# A nanobody against a DUF2845 domain-containing protein

The surface this nanobody covers is a short helix and nearby loops on a DUF2845 domain-containing protein from Alteromonadaceae. Every structure and binding outcome here is computed, and nothing has been measured.

Target: MRFFGFLLFFISISALATDTTRVRNVKCKGGWVTEGTSKLEVISYCGQPKFSDITSGANMVKNEDLLFVIKRKDYIISFSGGKVTHIGMIK

Starting binder: EVQLQASGGGLVQPGGSLRLSCAASGITISIYFMSWYRQAPGKQREVVATILTNGETLYQDSVEGRFTISRDMAKNTVYLQMNSLKPEDTAVYFCNAINHGARYTDYWGQGTQVTVSS

Predicted starting complex, target first:
Amino acid sequence: MRFFGFLLFFISISALATDTTRVRNVKCKGGWVTEGTSKLEVISYCGQPKFSDITSGANMVKNEDLLFVIKRKDYIISFSGGKVTHIGMIK
Amino acid sequence: EVQLQASGGGLVQPGGSLRLSCAASGITISIYFMSWYRQAPGKQREVVATILTNGETLYQDSVEGRFTISRDMAKNTVYLQMNSLKPEDTAVYFCNAINHGARYTDYWGQGTQVTVSS
């Protein structure tokens, strides 16, 4: 049985606090976003992310979560090494 | 009428440089995402570099550090400086303008051929 550091602030149901639903793709006006889509393509297709999150590192490879508004729904698009790894629709 | 006139292509040896220009008319480039795309024979068109309305630049991994996108607002022109050219950069290069505002618009220029060959 493995407990991580300060997970004492959760008890048993911390996974239920997440308010996102994973989707395999999302259609922006400029094109489709899927796992493996580059950050350049995502921004070209979907426009500027909201300022409530990271807009870009001036540098290259990072793990990033960017918030986009697409057809009046909020999406968190996660990147590793500049490529999409996860797309979460916020409820 | 909106026109994007791409020029500056040509034949160059590996390691050489070229500067592409995209002169825009009928739009003001400051309110558009201005991009360069390329298409090699038998491949899908791919985005190479984009300059956002706020001036931020983004690059495809394969060209970062070698290519520089820039714009001149007074000339209503977008540039792509291509240094350290490789045979893999051989393609037709296209200028593109996208407005992500209230009215989505998407304009394409005619291509300019870039050939990198020894």

Numbering runs sequentially along each chain rather than by an antibody scheme. Each step edits the reference, meaning the best design so far, and is compared with it.

## Step 1: H100->F

Can H100->F be regarded as beneficial for engaging the target?

Prediction: Yes, it is beneficial, and the variant becomes the reference.

In CDR3, H100 hydrogen-bonds to the backbone of target S44 and lies against C46 and G47. Phenylalanine gives up that bond, keeps the other contacts and adds target Y45. A larger nonpolar ring seems to suit the helix end.

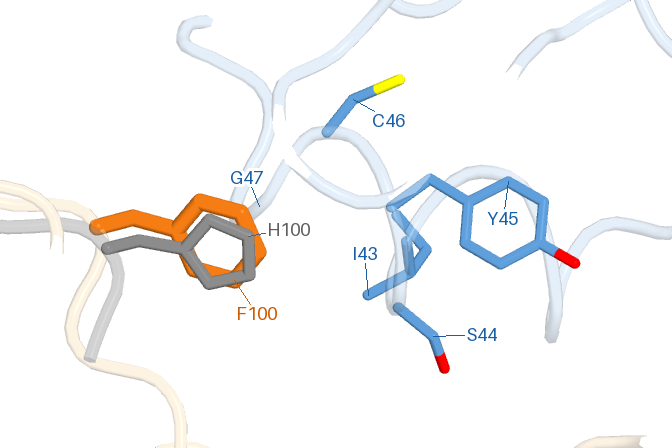
H100->F beside target I43 to G47, with the old side chain gray, the new one orange and the target blue. Here and below, any dashes link polar atoms that lie close in one sampled model; the discussion ignores those that don't recur across predictions.

## Step 2: N99->D

Could N99->D give the binder a tighter hold?

Prediction: Yes, a tighter hold, so D99 is carried forward.

Neither side chain at this CDR3 position steadily touches the target, suggesting an indirect effect. Binder Y37 now meets target Y45, F100 reaches target K29, and Y104 gains a hydrogen bond to K29's backbone. Binder D61 loses a salt bridge with target K83.

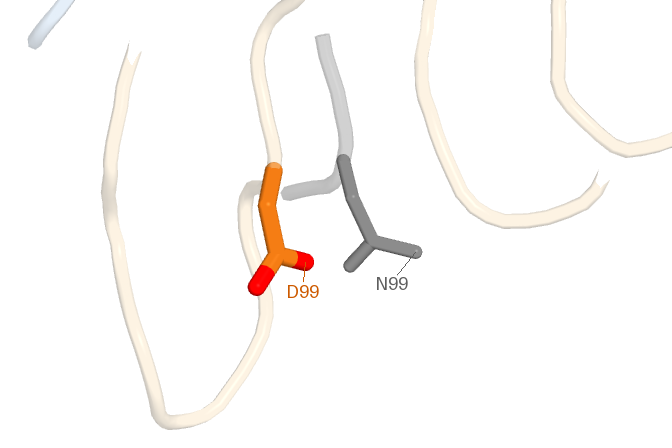
N99->D, with no target residue close enough to draw.

## Step 3: L52->F

Is the L52->F variant a stronger binder than the reference?

Prediction: No, much weaker.

L52 in CDR2 rests against target I43, a pairing of two aliphatic side chains. With phenylalanine, no reliable complex emerges. The rigid ring may be too bulky here.

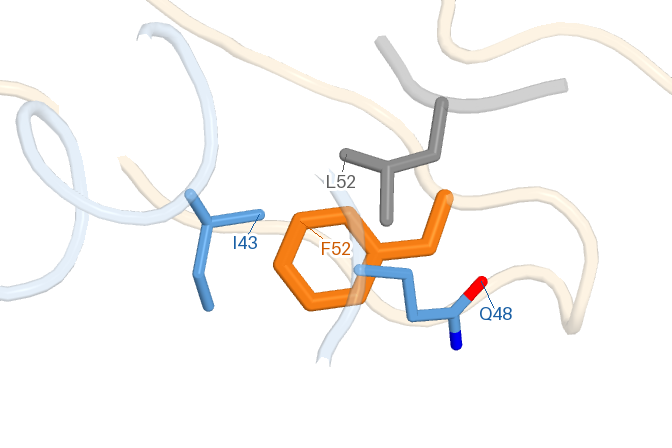
L52->F near target I43 and Q48.

## Step 4: F33->N

Does the F33->N variant lose or gain affinity?

Prediction: It loses affinity.

F33 in CDR1 covers target I43, G47 and Q48, whereas the small, polar asparagine only grazes the last two. Binder L52 picks up Q48, but Y37 leaves target Y45. The ring's broad coverage is probably missed.

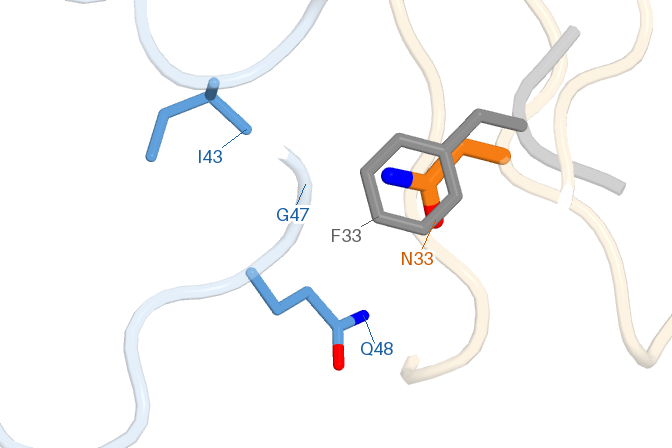
F33->N near target I43, G47 and Q48.

## Step 5: F100->A

Would the F100->A variant bind less well than the reference?

Prediction: Yes, far less well.

F100 spans target K29, Y45, C46 and G47. Alanine leaves the binder without a dependable placement, presumably because a methyl group cannot cover what a ring does.

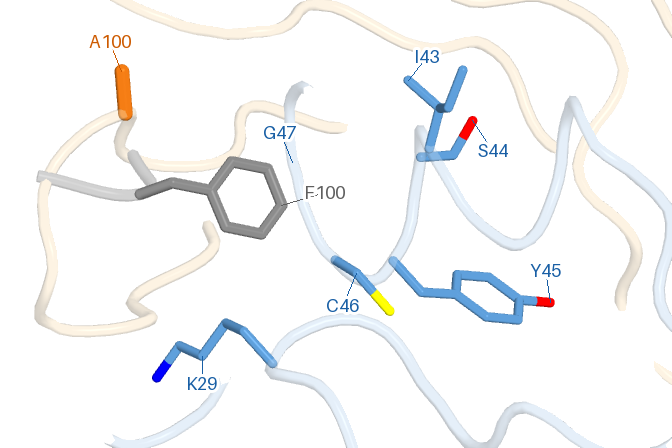
F100->A, laid onto the reference pose, near target K29 and I43 to G47.

## Step 6: Y104->R

How would binding shift with Y104->R?

Prediction: It would likely weaken sharply.

Y104 in CDR3 lies along target K29 and forms backbone hydrogen bonds with it. The arginine variant has no credible bound arrangement. Losing the ring and putting a positive charge beside a lysine could both contribute.

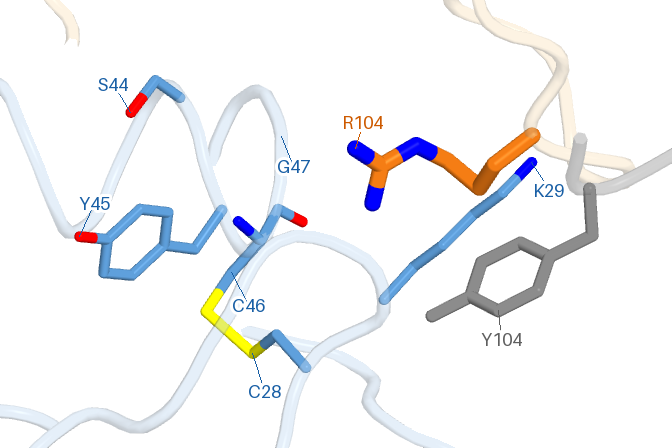
Y104->R near target C28, K29 and S44 to G47.

## Step 7: T50->K

Does T50->K benefit engagement of the target?

Prediction: No, it is highly detrimental.

T50 in CDR2 hydrogen-bonds to target S44 on the helix. With lysine, the docking becomes uncertain. A long, charged chain probably cannot fit where a short hydroxyl-bearing one does.

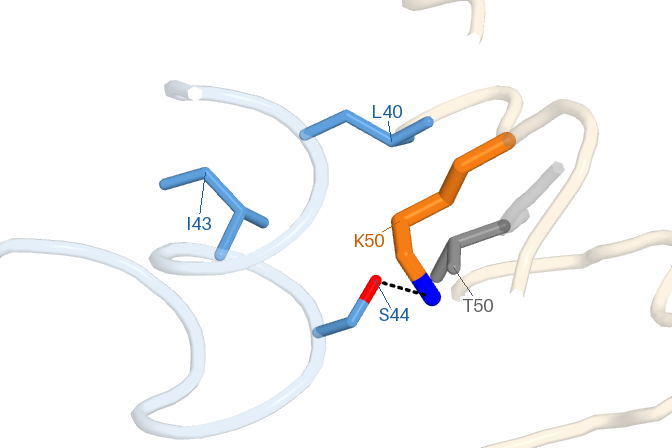
T50->K near target L40, I43 and S44.

## Step 8: D106->Y

Could D106->Y tighten the binder's hold?

Prediction: No, the hold is much looser.

D106 in CDR3 touches target K29 and forms a salt bridge with it. Tyrosine removes the negative charge and adds bulk, and no convincing complex results. The charge pairing likely matters.

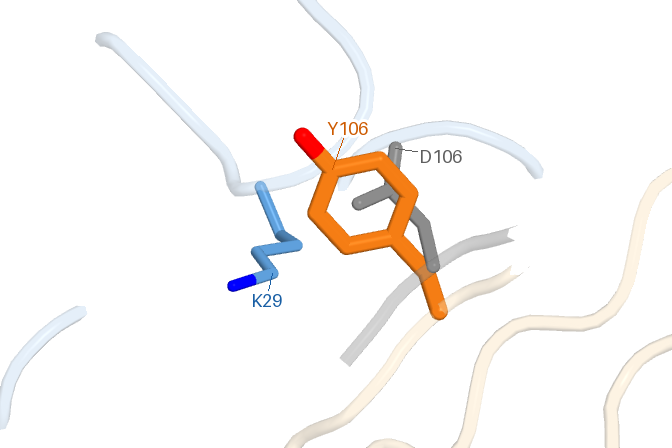
D106->Y near target K29.

## Step 9: L58->W

Does the L58->W variant bind more strongly than the reference?

Prediction: No, far more weakly.

L58 in CDR2 sits against target I43. With tryptophan, the binder finds no trustworthy position, perhaps because the double ring crowds the helix.

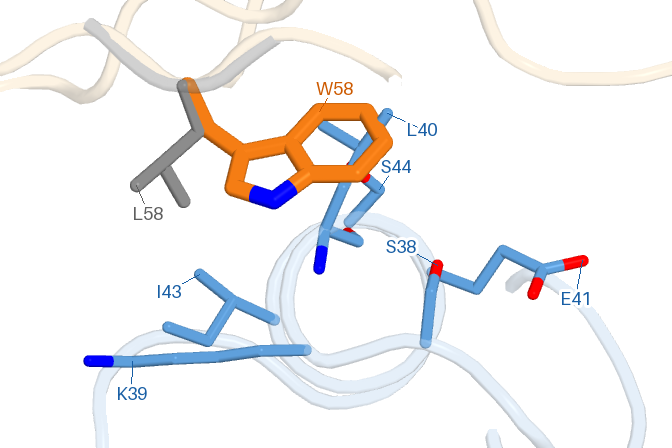
L58->W, laid onto the reference pose, near target S38 to E41, I43 and S44.

## Step 10: I98->Y

Is affinity lost or gained with I98->Y?

Prediction: A great deal is lost.

I98 in CDR3 contacts target K29, as do binder F100, Y104 and D106. The tyrosine variant cannot be placed reliably. This busy region may lack room for another ring.

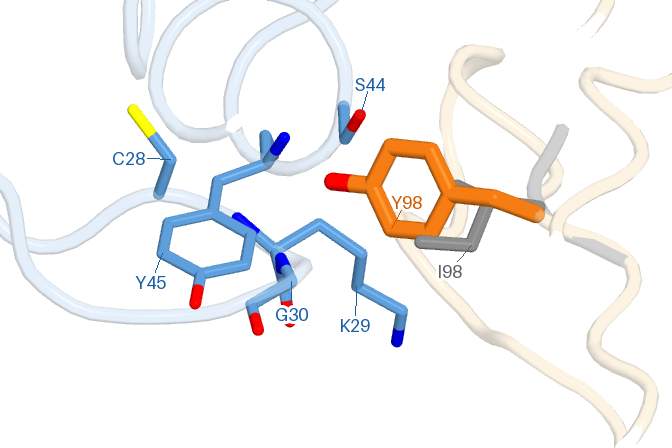
I98->Y, laid onto the reference pose, near target C28 to G30, S44 and Y45.

## Step 11: L58->E + D99->N + F100->Y

Would L58->E + D99->N + F100->Y make the binder bind less well?

Prediction: Yes, far less well.

The edits put a charge where L58 meets target I43, undo step 2, and add a hydroxyl to the ring covering target K29 and Y45 to G47. No dependable complex remains. Each edit could hurt, and their effects cannot be separated.

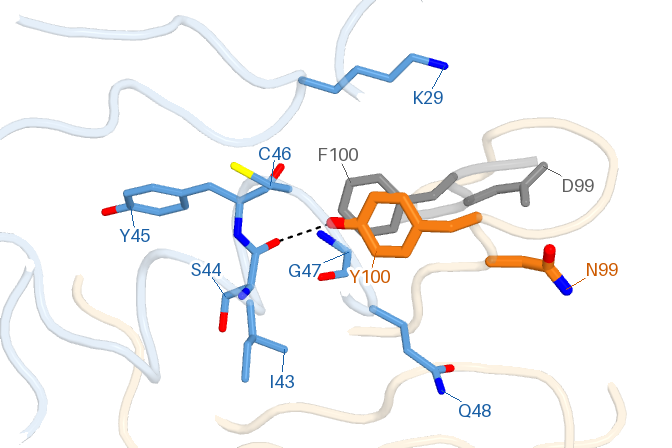
F100->Y and D99->N near target K29 and I43 to Q48.

## Step 12: F33->L

How would binding change if the binder took on F33->L?

Prediction: It would likely weaken greatly.

Leucine replaces the ring over target I43, G47 and Q48, leaving the bound arrangement unresolved. Alongside step 4, this suggests a need for a broad, flat side chain, beyond mere hydrophobicity. The contacts do not explain why leucine fares worse than asparagine.

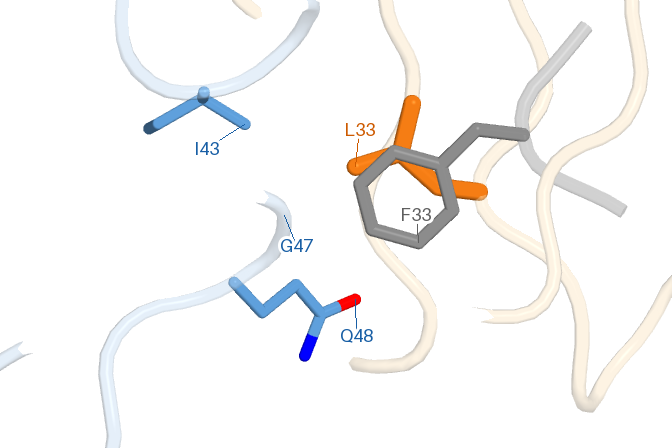
F33->L near target I43, G47 and Q48.

## Step 13: Y59->L + I98->V + A102->E

Can Y59->L + I98->V + A102->E be regarded as beneficial for binding?

Prediction: Yes, it is beneficial, and all three edits enter the reference.

Position 59 in CDR2 only brushes target L40, before and after. In CDR3, the smaller V98 drops its contact with target K29, and position 102 still has no steady partner. Binder D61 regains its salt bridge with target K83, while the three contacts gained in step 2 disappear. These changes do not clearly explain the gain, and no single edit can be credited.

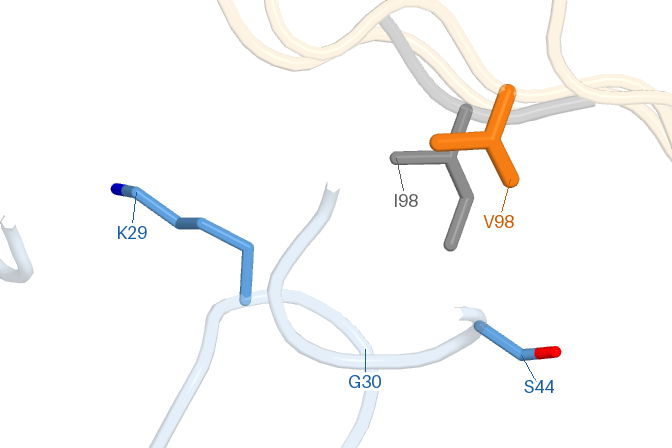
I98->V near target K29, G30 and S44.

## Step 14: R103->D

Could R103->D give a tighter hold on the target?

Prediction: No, the hold stays similar, and R103 is kept.

Neither side chain at this CDR3 position makes lasting contact with the target, which probably explains why reversing the charge matters so little.

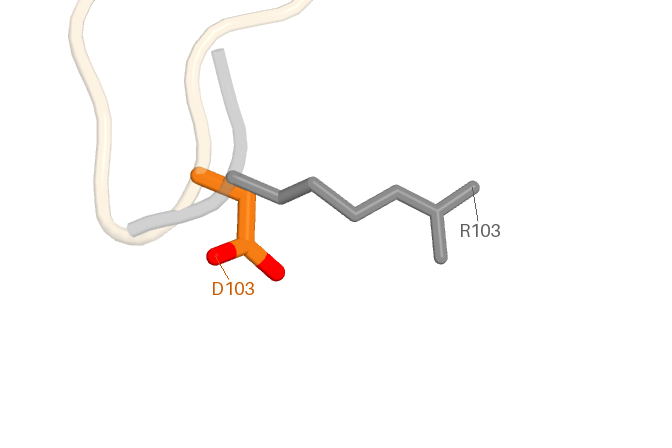
R103->D, with no target residue close enough to draw.

## Step 15: L58->F

Is the L58->F variant a stronger binder than the reference?

Prediction: No, weaker.

L58 now touches target L40 and I43. Phenylalanine keeps both and also reaches target K39, so touching more residues is no guarantee of improvement. As with tryptophan, a ring may fit this patch poorly.

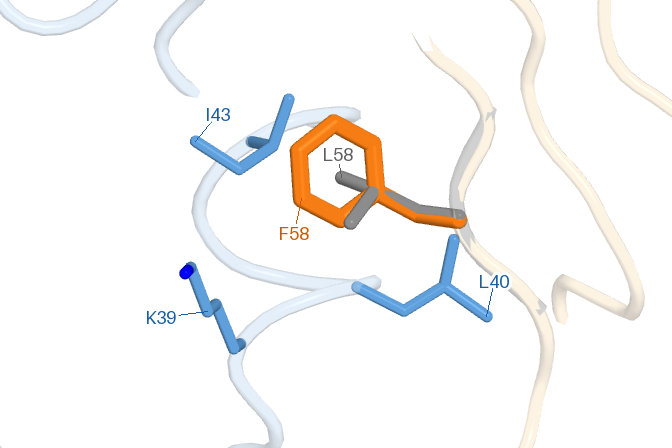
L58->F near target K39, L40 and I43.

## Step 16: L58->I

Does the L58->I variant lose or gain affinity?

Prediction: It loses affinity.

Isoleucine meets the same target residues, L40 and I43, so the contacts alone do not explain the loss. It matches leucine in size but branches nearer the backbone, suggesting that shape matters here.

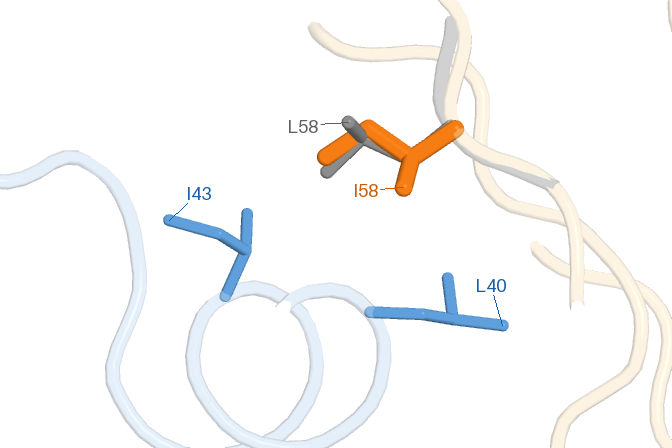
L58->I near target L40 and I43.

## The resulting design

The best design comes from step 13 and carries Y59->L + I98->V + N99->D + H100->F + A102->E. It is predicted to bind far better than the start, with moderate confidence in the modelled interface.

Final binder: EVQLQASGGGLVQPGGSLRLSCAASGITISIYFMSWYRQAPGKQREVVATILTNGETLLQDSVEGRFTISRDMAKNTVYLQMNSLKPEDTAVYFCNAVDFGERYTDYWGQGTQVTVSS

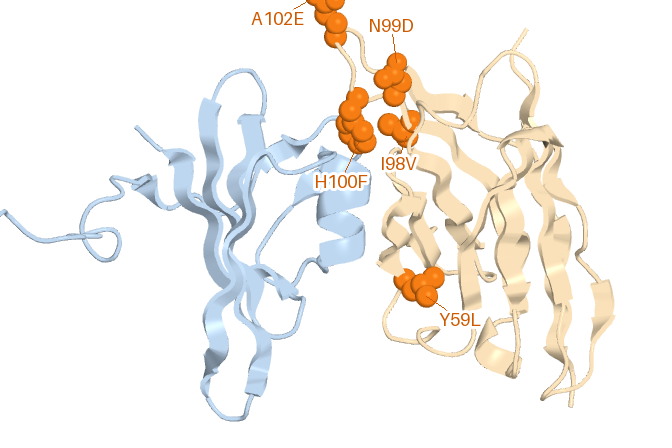
The final complex, with the target pale blue, the binder pale orange and side chains that differ from the start as orange spheres.

## What this target wants

The predictions favor closely fitted nonpolar side chains along the target helix: binder L52 on I43, and L58 on L40 and I43. Framework V47, never varied, also covers target L40 and E41. The short, polar T50 supplies a hydrogen bond to target S44.

At the helix end and following loop, they favor phenylalanine at binder positions 33 and 100, together covering target Y45 to Q48. Near target K29, they favor keeping the ring of Y104 and the acidic D106, although the latter's salt bridge is seen in an earlier reference. Binder D99 appears to help indirectly, and D61 pairs with target K83 in the final model.

The predictions argue against rings at binder positions 52, 58, 98 and 106, isoleucine at 58, smaller side chains at 33 and 100, and long positive ones at 50 and 104.